# A nanobody against CEMIP, mutation by mutation

An arginine projects from a helix of human CEMIP (UniProt Q8WUJ3), offering a binder both a positive charge to pair with and a long side chain to lie against. The starting nanobody met it with residues from all three complementarity-determining regions (CDRs).

Target segment: NDFAYIEVDGKKYPSSEDGIQVVVIDGNQGRVVSHTSFRNSILQGIPWQLFNYVATIPDNSIVLMASKGRYVSRGPWTRVLEKLGADRGLKLKEQMAFVGFKGSFRPIWVTLDTEDHKAKIFQVVPIPVVKKKKL

Starting nanobody: QVQLVESGGGLVQPGGSLRLSCAASGFTFSDHDMIWVRQAPGKGPEWIAHIHDSGDTFRDDSTKGRFTISRDNAKNTLYLQMTSLKPEDTALYYCARGFSEKSYHDVRGPGTQVTVSS

Backbone model:
Amino acid sequence: NDFAYIEVDGKKYPSSEDGIQVVVIDGNQGRVVSHTSFRNSILQGIPWQLFNYVATIPDNSIVLMASKGRYVSRGPWTRVLEKLGADRGLKLKEQMAFVGFKGSFRPIWVTLDTEDHKAKIFQVVPIPVVKKKKL
Amino acid sequence: QVQLVESGGGLVQPGGSLRLSCAASGFTFSDHDMIWVRQAPGKGPEWIAHIHDSGDTFRDDSTKGRFTISRDNAKNTLYLQMTSLKPEDTALYYCARGFSEKSYHDVRGPGTQVTVSS
Repeated sequence: NDFAYIEVDGKKYPSSEDGIQVVVIDGNQGRVVSHTSFRNSILQGIPWQLFNYVATIPDNSIVLMASKGRYVSRGPWTRVLEKLGADRGLKLKEQMAFVGFKGSFRPIWVTLDTEDHKAKIFQVVPIPVVKKKKL
Repeated sequence: QVQLVESGGGLVQPGGSLRLSCAASGFTFSDHDMIWVRQAPGKGPEWIAHIHDSGDTFRDDSTKGRFTISRDNAKNTLYLQMTSLKPEDTALYYCARGFSEKSYHDVRGPGTQVTVSS
């Protein structure tokens, strides 16, 4: 599928290039604080832009990720999924959607959906402020 | 000072073998994932092998069976054993640290040139 977006509380965050996109939500207030895309050329090598981005996400943040097109589904970049709560050793398929968390614990709502055809997550995450995530 | 220095490159005939080394200093080597990356002239960087701090290894499918990554934590050294080399393997090969929660700077070495030519 060459169409992909992340939707938070009705607002869509599309991506125009193959790769992955990331949306960060403040876990205290439920507000989107950043939206960034990482094209395949970044994912193919040393993905320092992605590593730096994830390393600087504040604790208590909800992190949404979604693939676009034929993304680089293997490589060192996938380590960030484990750091955001994905299970170790999972293989990514042709599409992925992910709801993760930056912090010292792993909430039960952390979810990775990876499929050959279409990956999709719809979730309401319980925080002090009402929030929804849709991929 | 955090440093990575590669060695072992050179000119080799197709079908030959090389063993690359990456000496690490200035950080706790055993706590970090390590990556071998290559970059051919006019192309973007391409990861070829990744080893976790646990010792688990991952390789790009196109090099599977020909390149083997390993580490010796007692010697602070990362290795890449290359066999059955082909002209398309010609590139600058360098090592790098993987993801770090505490540092936003990528740490990599200057690289060692591998040239495969008949």

That arginine is Arg79, with residues numbered sequentially along each chain rather than by an antibody scheme. Every structure and outcome here reflects a computational prediction of the interface, and none was measured in a laboratory.

## 1. Glu101Tyr

Glu101Tyr, in CDR3, left predicted binding about the same. The glutamate had only grazed target Ala55 and Lys83, whereas the tyrosine lay against Lys83 and Lys102 and formed hydrogen bonds with Lys102 and Gly103. The added contacts brought no net benefit, and the starting nanobody remained the working design.

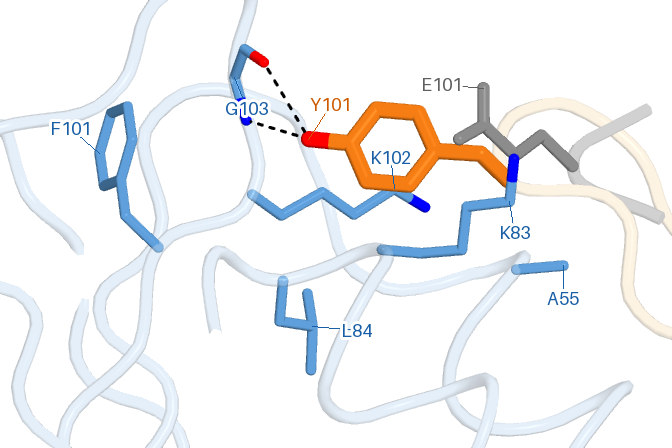
Glu101Tyr, with the old side chain gray, the new one orange and target residues, including Lys83, Lys102 and Gly103, blue. These views use one predicted model apiece and draw its polar contacts as dashes; a bond that most other predictions lack is treated as absent in the text.

## 2. Phe99Ile

Phe99Ile, also in CDR3, was computed to be neutral. The phenylalanine occupied a largely nonpolar patch formed by target Phe51, Val54, Ala55, Arg79, Val80 and Lys83. The smaller isoleucine gave up Ala55 and Arg79 but apparently covered enough of the rest. It was not retained.

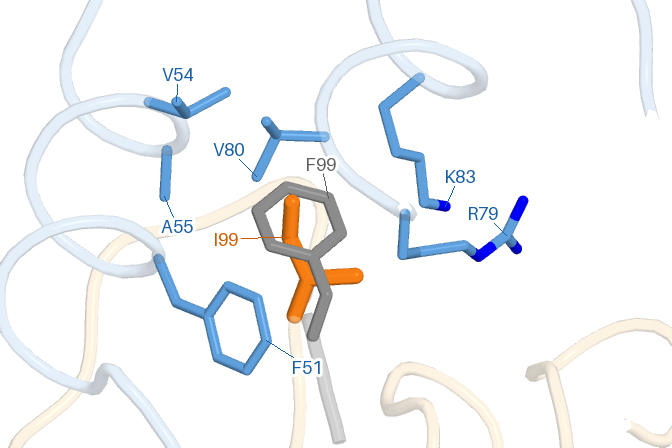
Phe99Ile among target Phe51, Val54, Val80 and Lys83.

## 3. Phe99Tyr

The Phe99Tyr design was predicted to bind better. Tyrosine touched the same target residues as phenylalanine, so the contacts do not explain the gain. Its hydroxyl may suit a patch bordered by the charged ends of Arg79 and Lys83. This became the working design.

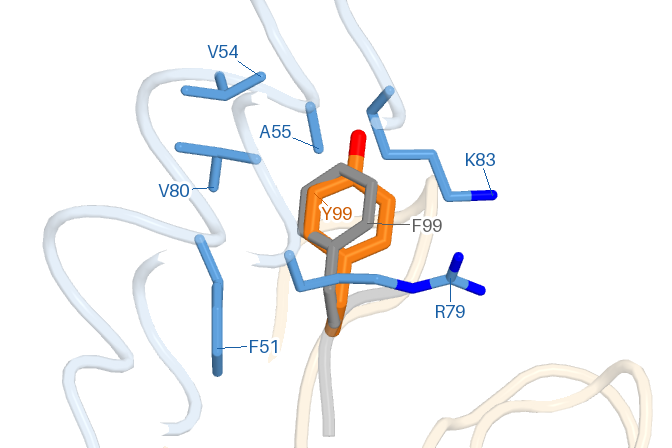
Phe99Tyr with target Phe51, Val54, Ala55, Arg79, Val80 and Lys83.

## 4. Asp56Gln

Asp56Gln, in CDR2, made no appreciable difference to predicted binding. A salt bridge with target Arg88 became a hydrogen bond, and binder Ser54 also bonded to that arginine. These neutral interactions plausibly offset the lost charge pair. Asp56 stayed.

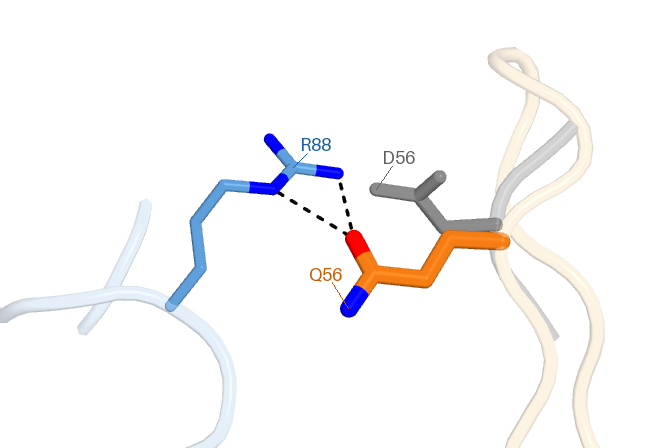
Asp56Gln beside target Arg88.

## 5. Phe58Ile and Ala96Leu

Together, Phe58Ile in CDR2 and Ala96Leu in CDR3 were computed to be strongly unfavorable. Phe58 had made no consistent target contact, while Ala96 had rested against target Ile46. The mutant could not be placed reliably on the target, leaving its contacts unknown. Leucine may have been too bulky there, but neither mutation was tested alone. Both were dropped.

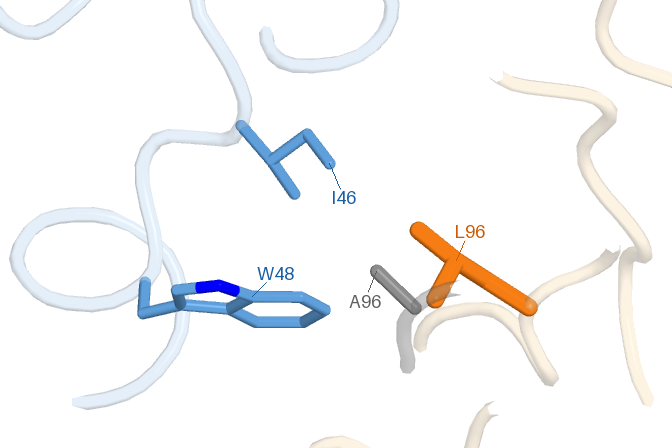
Ala96Leu with target Ile46 and Trp48.

## 6. Tyr99Phe and Ser103Glu

The CDR3 pair Tyr99Phe and Ser103Glu gave a poorer predicted binder and was set aside. Position 99 lost its contact with target Ala55, position 103 stayed at the fringe, and binder Tyr104 lost a backbone hydrogen bond to target Asn52. Design 3 had already favored tyrosine over phenylalanine, so the reversal probably contributed. The glutamate's share is unknown.

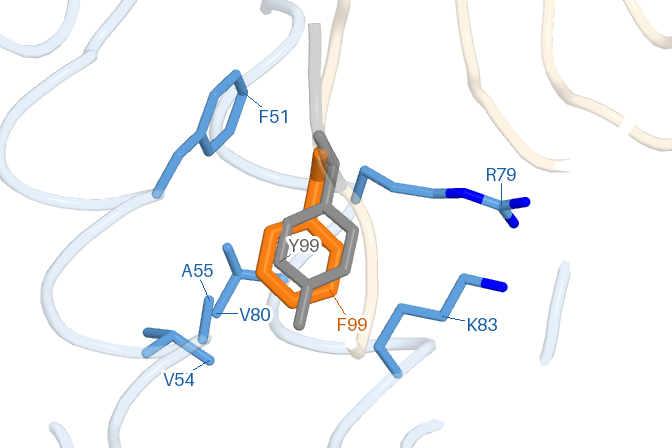
Tyr99Phe among target Phe51, Ala55, Arg79 and Lys83.

## 7. His50Tyr and Phe58Met

With His50Tyr and Phe58Met, both in CDR2, the nanobody was expected to be a slightly stronger binder. His50 had leaned on target Pro76, and the larger tyrosine reached Phe51 and Arg79 as well. Methionine brushed target Gly75, Pro76 and Thr78, where phenylalanine had found no regular partner. Broader packing may explain the small gain, though it cannot be assigned to either mutation. Both entered the working design.

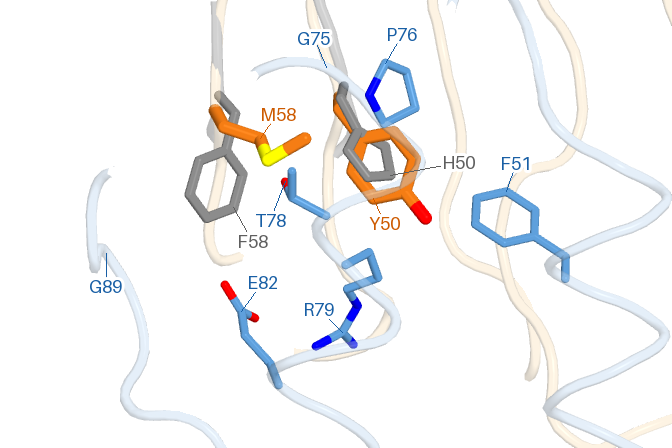
His50Tyr and Phe58Met near target Phe51, Gly75, Pro76, Thr78 and Arg79.

## 8. Gly98Trp

Gly98Trp, in CDR3, was predicted to destabilize the complex severely. The glycine had made glancing contact with target Phe51, and with tryptophan no dependable binding arrangement emerged. Glycine fits tight spaces and permits unusual backbone angles, either of which could matter next to binder Tyr99. Gly98 was kept.

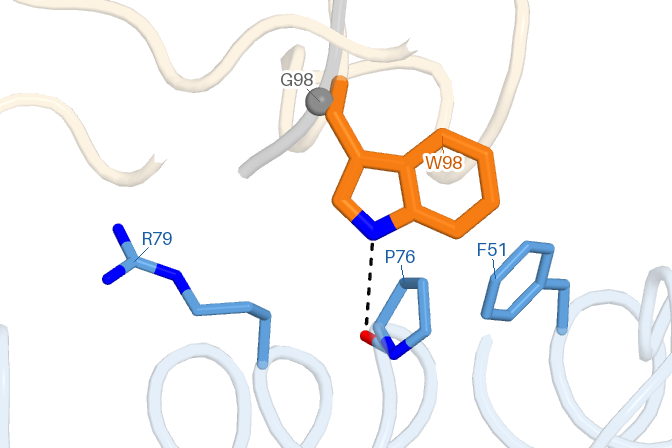
Gly98Trp with target Phe51, Pro76 and Arg79, the old binder superimposed on the new pose.

## 9. His52Asn

His52Asn, in CDR2, was computed to be unfavorable and was discarded. Asparagine lay against target Arg79, as histidine had, while elsewhere binder Tyr104 lost its packing against target Trp48. The contacts offer no clear cause, but a small amide may support an arginine less well than a flat ring does.

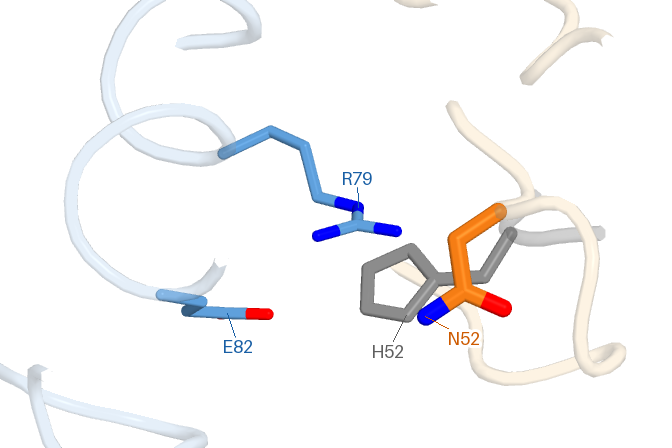
His52Asn beside target Arg79 and Glu82.

## 10. His52Asp

The His52Asp design was predicted to bind worse. Aspartate exchanged the packing against target Arg79 for a salt bridge with Arg88. Meanwhile, binder Asp33 and Asp53 lost their salt bridges with Arg79, and binder Tyr50 lost contact with target Phe51. Adding a carboxylate to an already acidic cluster may have disturbed it, even beside two arginines. The working design was unchanged.

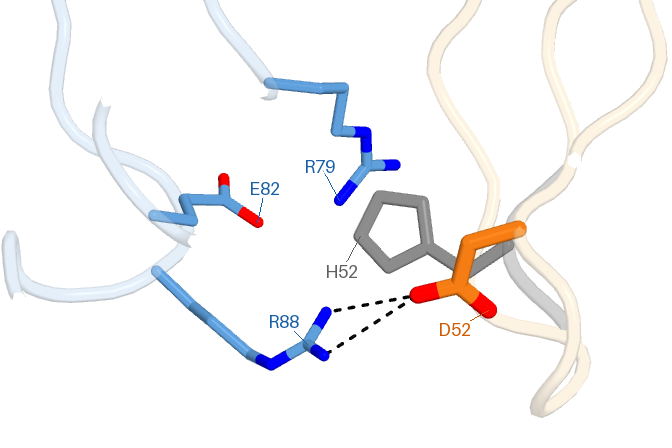
His52Asp with target Arg79, Glu82 and Arg88.

## 11. His52Tyr

His52Tyr was predicted to stabilize the complex. Tyrosine preserved the contact with target Arg79, extended to Arg88 and formed a hydrogen bond with Glu82. Read alongside asparagine and aspartate, this suggests that the position suits an aromatic face for the arginines, ideally with a polar tip that reaches the glutamate. The mutation was carried forward.

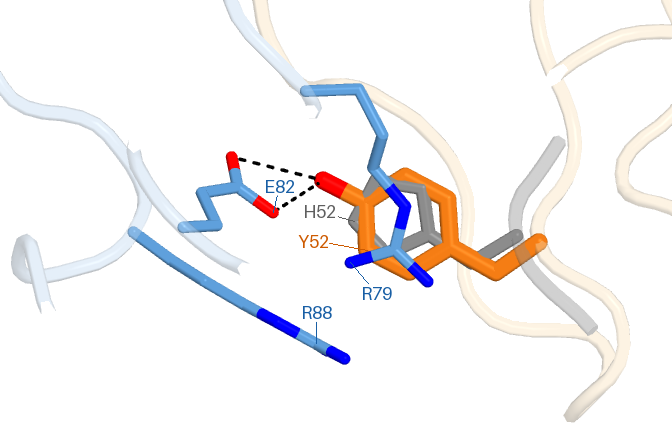
His52Tyr with target Arg79, Glu82 and Arg88.

## 12. Asp53Trp and Ser103Tyr

Combining Asp53Trp in CDR2 with Ser103Tyr in CDR3 yielded a comparable predicted binder. Asp53 by now only skimmed target Arg79, and tryptophan did no more. Tyr103 settled against target Asn52, which serine had merely grazed, but binder Tyr99 lost contact with target Val80. Gains and losses may have cancelled, and neither mutation was adopted.

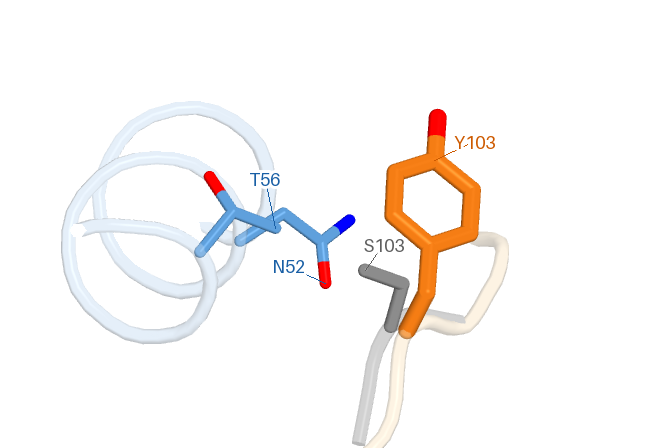
Ser103Tyr beside target Asn52 and Thr56.

## 13. Tyr104His

Predicted binding held steady with Tyr104His, in CDR3. Histidine traded packing against target Trp48 for Asn52, Ala55 and Thr56. The backbone hydrogen bond to Asn52 survived, which may explain why either ring served. The working design kept Tyr104.

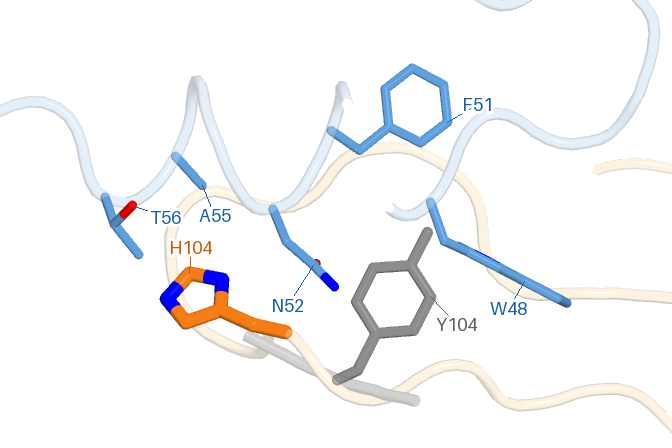
Tyr104His among target Trp48, Asn52, Ala55 and Thr56.

## 14. Tyr52Arg and Ser100Trp

The design carrying Tyr52Arg in CDR2 and Ser100Trp in CDR3 was expected to be a much weaker binder. Arg52 formed a salt bridge with target Glu82, but put positive charge close to Arg79 and Arg88, where the tyrosine had packed. Trp100, like serine, scarcely met the target. Binder Tyr99 also lost target Ala55 and Arg79, and binder Glu101 lost its salt bridge with target Lys102. Charge repulsion is a plausible cause, although the tryptophan could also have distorted CDR3. Neither was kept.

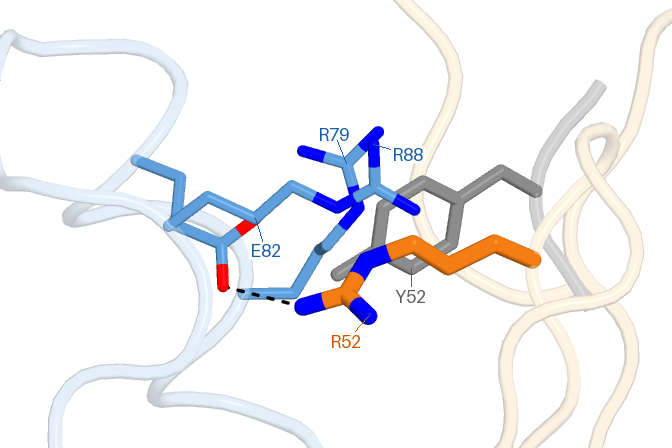
Tyr52Arg with target Arg79, Glu82 and Arg88.

## What this target wants from a binder

The best overall was design 11, carrying His50Tyr, His52Tyr, Phe58Met and Phe99Tyr. It was predicted to bind far better than the starting nanobody, with moderate confidence in the modelled interface.

Final nanobody: QVQLVESGGGLVQPGGSLRLSCAASGFTFSDHDMIWVRQAPGKGPEWIAYIYDSGDTMRDDSTKGRFTISRDNAKNTLYLQMTSLKPEDTALYYCARGYSEKSYHDVRGPGTQVTVSS

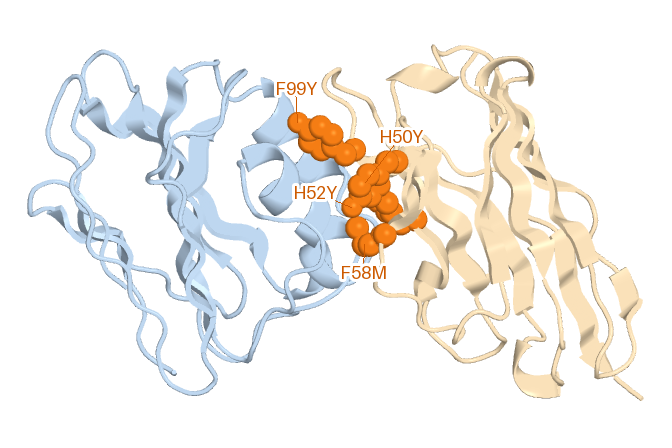
The final complex, with the target pale blue, the binder pale orange and side chains that differ from the start as orange spheres.

The predictions favor aromatic side chains with polar tips around target Arg79. Binder Tyr99 covered the patch around target Phe51, Val54 and Val80, while binder Tyr52 lay against Arg79 and Arg88 and bonded to Glu82. Binder Tyr50, against target Pro76 and Arg79, has weaker support, since its slight gain came jointly with Met58.

Acidic binder residues supplied the salt bridges: Asp33 to target Arg79, Asp56 to Arg88 and Glu101 to Lys102, although neutral replacements were tolerated at 56 and 101. Nonpolar binder residues Ile35, Val37, Trp47 and Ala96 covered target Ile46, Gly75 and Pro76, and binder Tyr104 and Asp106 met target Trp48. Most of these supporting positions were never varied alone.

The predictions argue against asparagine or aspartate at binder position 52 and against a bulky replacement for Gly98. Positive charge at 52 and a larger side chain at 96 also look risky, though that evidence came from paired mutations. Large rings at the peripheral positions 53, 100, 101 and 103 brought no predicted gain in the designs tried, so extra bulk or contact alone is a poor reason to keep a mutation.